The target is an SH3 domain-containing protein from cyanobacteria (Cyanophyceae), possibly just one domain of it. Its binding site is a patch of strands and loops, rich in aromatic rings and bordered by acidic side chains. The binder is a 125-residue nanobody.

Target sequence: MNAPVKVRVIEAYTTPYPNPVKFEVGEQVSLGQRDDEYPGWIWVTASGGKEGWAPEVLLDIDASGSRATALETYSARELNTHEEEILTVYRELNEWYWVCNADGQMGWVPIKTVTRL

Starting nanobody: QVQLQESGGGLVQPGGSLRLSCAASGFTSSNIIVGWFRQAPGKEREFVAASYSSYGFTNYADSVKGRFTISTDNAKNTVYLQMNSLNSGDTAVYYCAAMKPRPYVRLTESDFAYWGQGTQVTVSS

The predicted pose of the binder on its target:
């Protein structure tokens, strides 16, 4: 069995979005702004009114540009981290890792805040 | 169009309390991160606290956790910083600051685009 990829936190990260947006494959969402500095992210409002950033590549945007259908299930959950913490990596998207911490919590962390072991 | 105005600073004894206010205009309250920074004489401006009022969550610097509480009155577009158990290390100019949501945010000075004029807090023994 291959060993999972592990990283060590070199810079603590605190999420500005502690109530993350989520959507299911096939769900229609409303679209907001893109970011002028970080391409590939778009603001979405999912059913139930939660808002947050999602990778644009996960969305089939309609002709108006104001709505989209989700191409896959997604959660914007981010983890708060502390220096020297060890995390297990499961996915990489748009310079973020989807990770699991020692307490079994899962979420996104910025790649630039960690280093590979 | 975004404007921030702090108030509520002043002179207080050690162990005392103050409540700072930040009146904001030009925002929609649901999509704005509002924070407090402070700058002591001869020091760099440092993060104190931030609020996502639309999400009901807060973030605090370690040096103020348990002593400071950030809160919001959305009807008045006002963010408050309740400061308790003040000590001489809390003497500084306190700034209200705001940013729009970004895909990557560190809650550091460089992430905040809008700043108030500052309000002086002095803790005098």
């Amino acid at each position: 069995m291959n060993a999972p990829v592990k990283v060590r936190v070199i810079e603590a990260y605190t999420t500005p979005y502690p109530n993350p947006v989520k959507f299911e494959v096939g769900e229609q969402v409303s679209l907001g702004q893109r970011d002028d500095e970080y391409p590939g992210w778009i603001w979405v409002t999912a059913s139930g009114g939660k808002e947050g950033w999602a990778p644009e590549v996960l969305l089939d945007i309609d002709a108006s540009g104001s709505r989209a259908t989700a191409l896959e299930t997604y959660s914007a959950r981010e983890l708060n981290t502390h220096e020297e913490e060890i995390l297990t990596v499961y996915r990489e998207l748009n310079e973020w890792y989807w990770v699991c911490n020692a307490d079994g919590q899962m979420g996104w962390v910025p790649i630039k805040t960690v280093t590979r072991l | 169009q975004v404007q921030l105005q702090e108030s509520g600073g002043g002179l207080v004894q050690p162990g005392g309390s103050l409540r700072l206010s930040c009146a904001a205009s030009g925002f929609t309250s649901s999509n704005i991160i509002v924070g407090w920074f402070r700058q002591a004489p001869g020091k760099e401006r440092e993060f104190v606290a931030a609020s996502y009022s639309s999400y009901g969550f807060t973030n605090y610097a370690d040096s103020v956790k348990g002593r400071f509480t950030i809160s919001t009155d959305n009807a008045k577009n006002t963010v408050y910083l309740q400061m308790n158990s003040l000590n001489s290390g809390d003497t500084a100019v306190y700034y209200c600051a705001a940013m729009k949501p970004r895909p990557y945010v560190r809650l550091t000075e460089s992430d905040f685009a809008y700043w108030g004029q500052g309000t002086q807090v002095t803790v005098s023994s």

Residues are numbered sequentially along each chain, not by an antibody scheme. Every structure and binding outcome here is a computed prediction, with no assay behind it.

At the start, the nanobody's CDR2 loop lies along target residues Thr14 to Asn19, while CDR3 sits among the target's tyrosines and tryptophans. Each variant is built on the current lead, initially the starting nanobody, and compared with it.

## Variant 1: I33L/Y104W

I33L/Y104W is predicted to bind more weakly. In the lead, CDR1's Ile33 only grazes target Pro16, while CDR3's Tyr104 rests against target Tyr13, Tyr38, Trp96, Pro110 and Lys112. Tryptophan may be too bulky there, but the variant has no reliable pose to check.

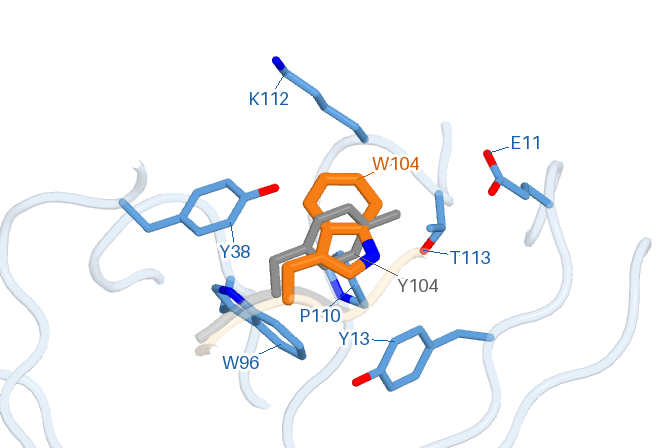
Y104W near target Tyr13, Tyr38 and Trp96, with the old side chain gray, the new one orange and target residues blue. Dashes in these pictures mark polar contacts in a single prediction; the text follows the consensus of the predictions, so the two can differ.

## Variant 2: Y52I/N59S/P101W

With Y52I/N59S/P101W, predicted binding is weaker. The original CDR2 residues, Tyr52 and Asn59, cover target Pro16, Tyr17 and Thr14, and CDR3's Pro101 meets target Tyr17 and Trp43. Replacing compact, rigid proline with tryptophan could disturb the loop, though the placement is too uncertain to tell.

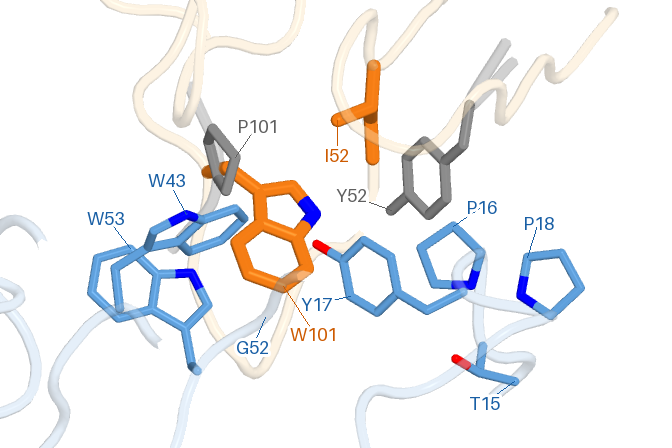
P101W and Y52I with target Pro16, Tyr17 and Trp43.

## Variant 3: Y52W/R106Y

Y52W/R106Y is expected to be a weaker binder. It enlarges the ring lying against target Pro16 and Tyr17, and removes a positive CDR3 charge at the fringe of target Glu11. Either could matter, and no dependable pose emerges.

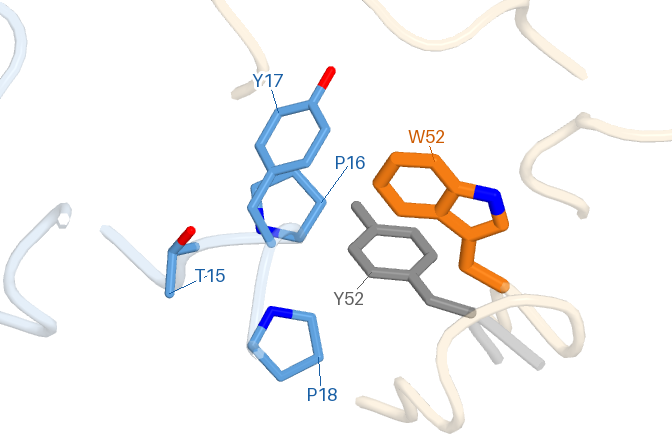
Y52W beside target Pro16 and Tyr17.

## Variant 4: F57M/Y104F

For F57M/Y104F, predicted binding is weaker. CDR2 gives up the Phe57 ring that lay on target Pro18, and position 104 loses its hydroxyl. Both changes look mild, yet the nanobody can no longer be placed with confidence.

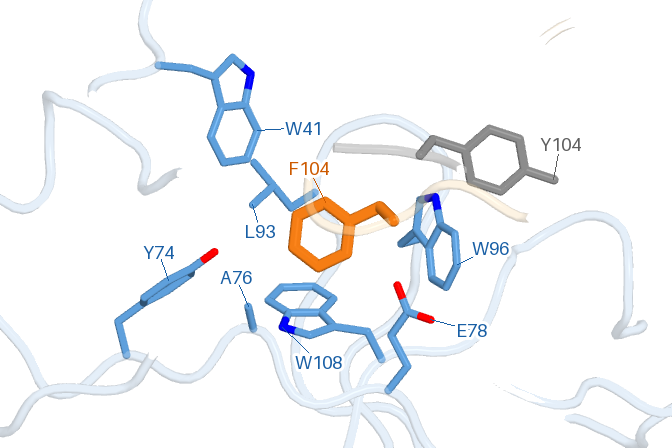
Y104F with target Trp41, Trp96 and Trp108.

## Variant 5: Y52L/P103R

Y52L/P103R leaves predicted binding about the same. Arg103 keeps proline's contacts with target Asp35, Tyr38, Trp41 and Trp53, and adds Trp96, a backbone hydrogen bond to Asp35 and a salt bridge to Glu78. Losses may offset this: Leu52 leaves target Pro16, Pro101 loses its packing, and Arg102 drops its bridge to target Asp35. The starting nanobody remains the lead.

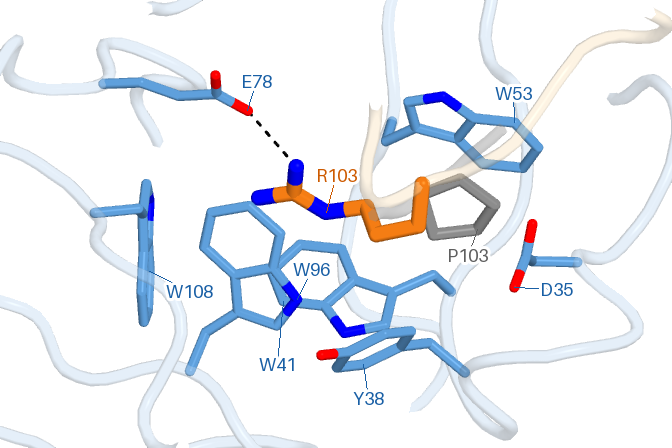
P103R among target Asp35, Trp41, Trp53 and Glu78.

## Variant 6: F57L/R102T

F57L/R102T is predicted to bind more weakly. Besides removing the ring on target Pro18, it takes away Arg102, which forms salt bridges with target Asp35, Asp36 and Glu37. Short, neutral threonine cannot replace those, a plausible cost, although the modelled pose is unreliable.

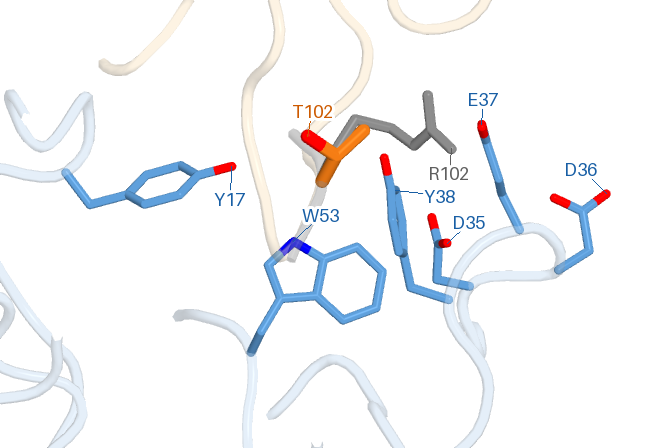
R102T near target Asp35, Asp36 and Glu37.

## Variant 7: Y52S/P103K

Y52S/P103K is predicted to bind more tightly and becomes the current lead. Lys103 extends along target Tyr38, Trp41, Trp53 and Trp96 to pair with Glu78, and its backbone hydrogen-bonds to Asp35. That chemistry fits: a greasy stem for the rings, a charged tip for the acid. Ser52 largely withdraws from the target, and Tyr104 gains a hydrogen bond to target Glu11.

Arg103 made the same contacts in variant 5, so they cannot alone explain the gain. Lysine's slimmer shape or the small serine may contribute.

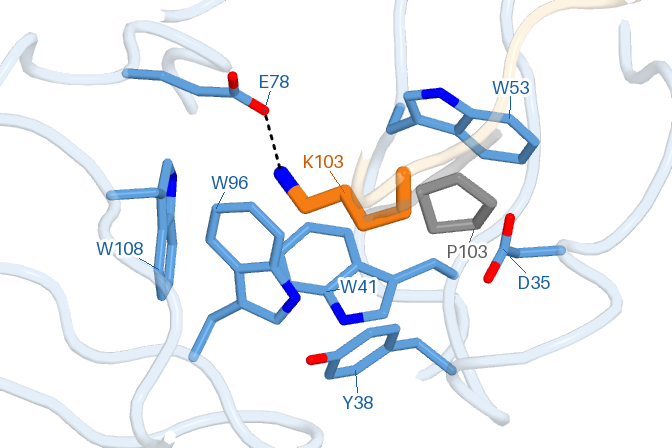
P103K among target Tyr38, Trp41, Trp53 and Glu78.

## Variant 8: Y55Q/R102K

Y55Q/R102K is expected to be a stronger binder and takes over as lead. CDR2's Tyr55 was only brushing target Pro18 and Asn19, whereas Gln55 lies against Tyr17 and Trp43 and forms a backbone hydrogen bond with Asn19. Lys102 preserves the backbone bonds to target Tyr17 and Trp53 and the bridge to Glu37, but loses Asp36. Better seating at 55 is a plausible reason, though neither mutation is tested alone.

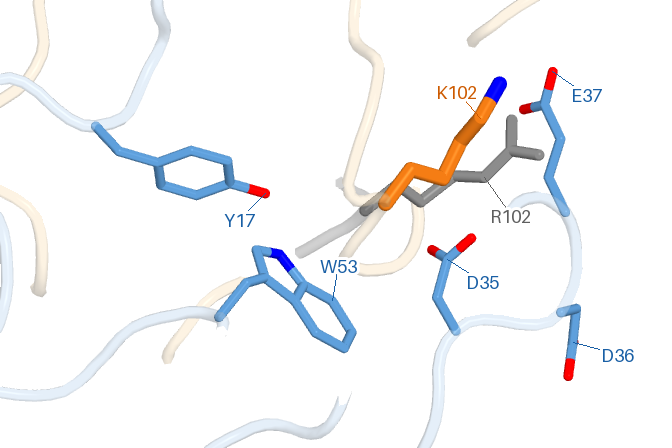
R102K with target Tyr17, Asp36, Glu37 and Trp53.

## Variant 9: I32V/S54A/K100R

With I32V/S54A/K100R, predicted binding is stronger, and all three mutations carry forward. These positions, one in each CDR, make no steady target contact before or after, and Lys102 even loses its bridge to target Glu37. The contacts do not explain this result; an effect on loop shape is possible.

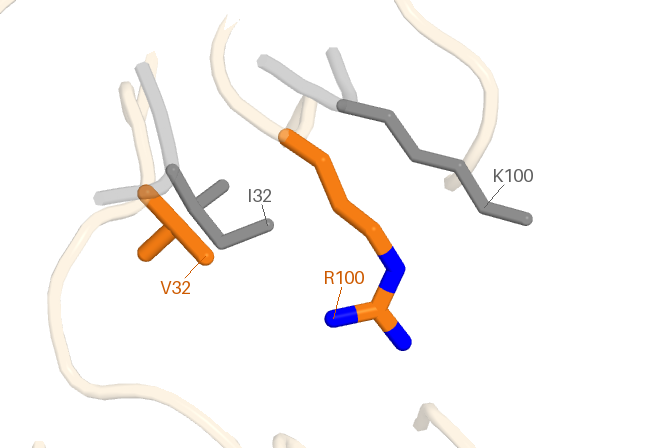
K100R and I32V, with no target residue close enough to draw.

## Variant 10: N59T/P101R/K103G

N59T/P101R/K103G is predicted to bind much more weakly. Glycine gives up Lys103's aromatic packing and its bridge to target Glu78. Arg101 abandons proline's contacts with target Trp43 and Trp53 and brings a like charge near Lys112, while Thr59 makes no lasting contact. The pose shifts and Lys102's backbone bonds break, suggesting that CDR3 has lost its anchoring.

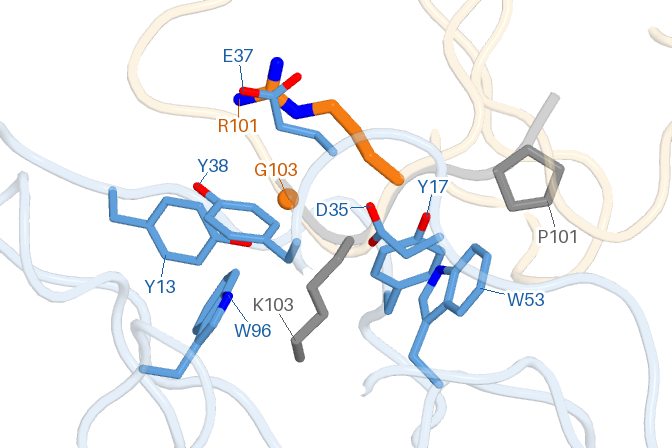
K103G and P101R with target Tyr17, Tyr38, Trp53 and Trp96.

## Variant 11: Q55F/K103I

Q55F/K103I is expected to be a weaker binder. Phe55 keeps glutamine's contacts and picks up target Trp43, which the nanobody's Asn31 leaves. Ile103 retains the aromatic packing but cannot pair with target Glu78, making the missing charge a likely cost.

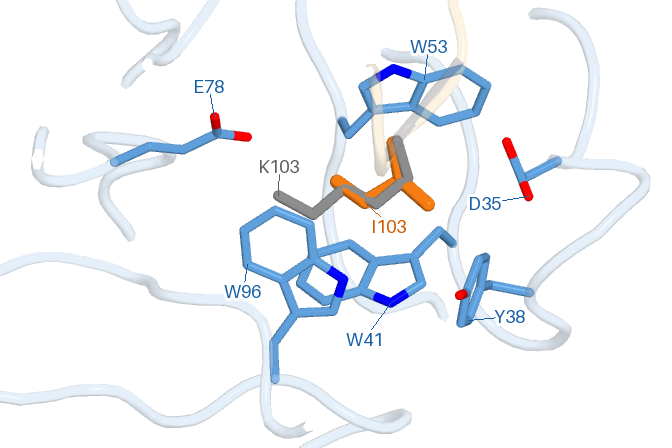
K103I among target Trp41, Trp53, Glu78 and Trp96.

## Variant 12: F57N/K103L

For F57N/K103L, predicted binding is far weaker. Leucine, like isoleucine, keeps the packing at 103 and forfeits the bridge to target Glu78. Asn57 trades phenylalanine's contact, now with target Pro16, for a hydrogen bond to the Thr15 backbone. Losing that ring may account for the steeper fall.

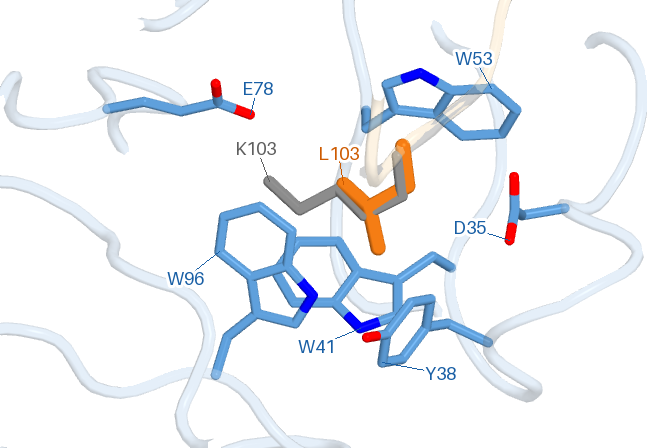
K103L with target Tyr38, Trp53 and Glu78.

## Variant 13: F57R/Y104L

F57R/Y104L is expected to be a much weaker binder. Arg57 merely skims the target loop around Pro16, where phenylalanine was seated. Leu104 keeps tyrosine's neighbors and adds target Trp96, but cannot hydrogen-bond to Glu11. Two rings go at once, so the cause may be shared.

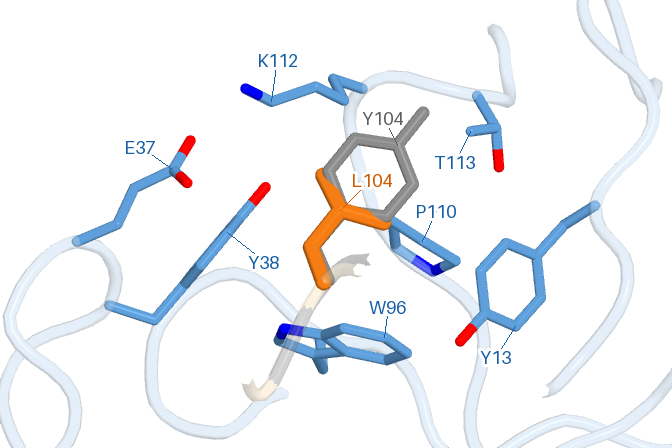
Y104L among target Tyr13, Tyr38, Trp96 and Pro110.

## Variant 14: Q55F/N59Q

With Q55F/N59Q, predicted binding is essentially unchanged, and the lead stays. Phe55 again takes over target Trp43 from the nanobody's Asn31, while the longer Gln59 settles against target Thr14. This points to K103I as the liability in variant 11, unless Gln59 masks a cost of Phe55.

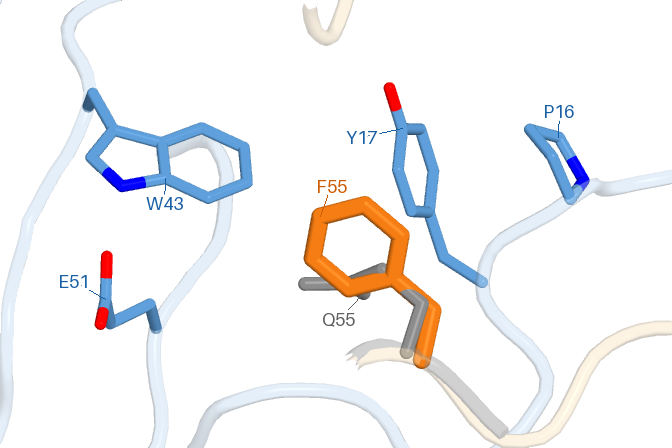
Q55F beside target Tyr17 and Trp43.

## Variant 15: P101A/K102R/Y104R

P101A/K102R/Y104R is predicted to bind more weakly. Arg102 restores salt bridges to target Asp36 and Glu37, and Arg104 forms one with Glu11. However, Arg104 loses tyrosine's packing on target Lys112, Ala101 swaps target Trp53 for Tyr17, and the nanobody's Asn31 loses its hydrogen bond to target Glu51. Extra charge pairs apparently cannot make up for the altered fit.

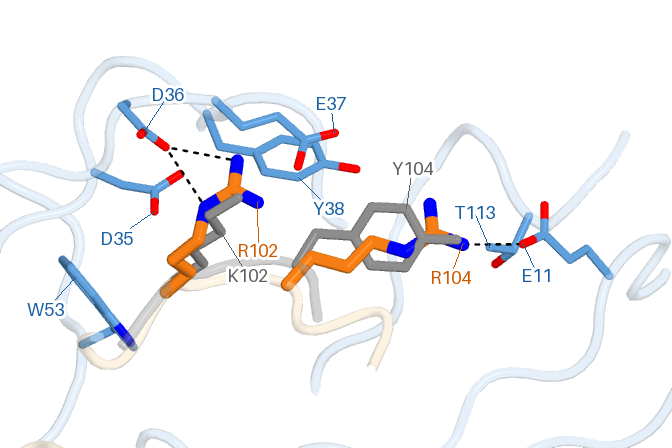
Y104R and K102R with target Glu11, Asp36 and Glu37.

## What this target wants

The best design is variant 9, carrying I32V/Y52S/S54A/Y55Q/K100R/R102K/P103K. It is predicted to bind far more tightly than the starting nanobody, with moderate confidence in the modelled interface.

Final nanobody: QVQLQESGGGLVQPGGSLRLSCAASGFTSSNVIVGWFRQAPGKEREFVAASSSAQGFTNYADSVKGRFTISTDNAKNTVYLQMNSLNSGDTAVYYCAAMRPKKYVRLTESDFAYWGQGTQVTVSS

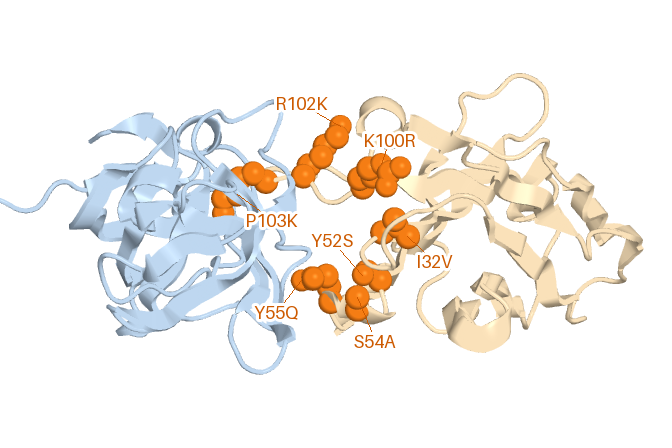
The final complex, with the target pale blue, the nanobody pale orange and the side chains that differ from the start as orange spheres.

Since mutations always came in groups, preferences at single positions are inferences. The predictions favor an interface centered on CDR3. Pro101 fits against target Trp43 and Trp53, and Lys102 hydrogen-bonds through its backbone to target Tyr17 and Trp53. Position 103 suits lysine, long enough to cross the target's aromatic rings and charged to meet Glu78. Position 104 suits tyrosine, which both packs and hydrogen-bonds to target Glu11.

In CDR2, they favor phenylalanine at 57 against target Pro16, a small serine at 52, and glutamine, or perhaps phenylalanine, at 55 beside target Tyr17. CDR1's Asn31 adds contacts with target Trp43 and Glu51.

The changes to avoid are replacing Phe57, Pro101 or Tyr104, and swapping Lys103 for a neutral residue: every variant that does so has weaker predicted binding. Additional salt bridges along the target's acidic edge are not enough by themselves.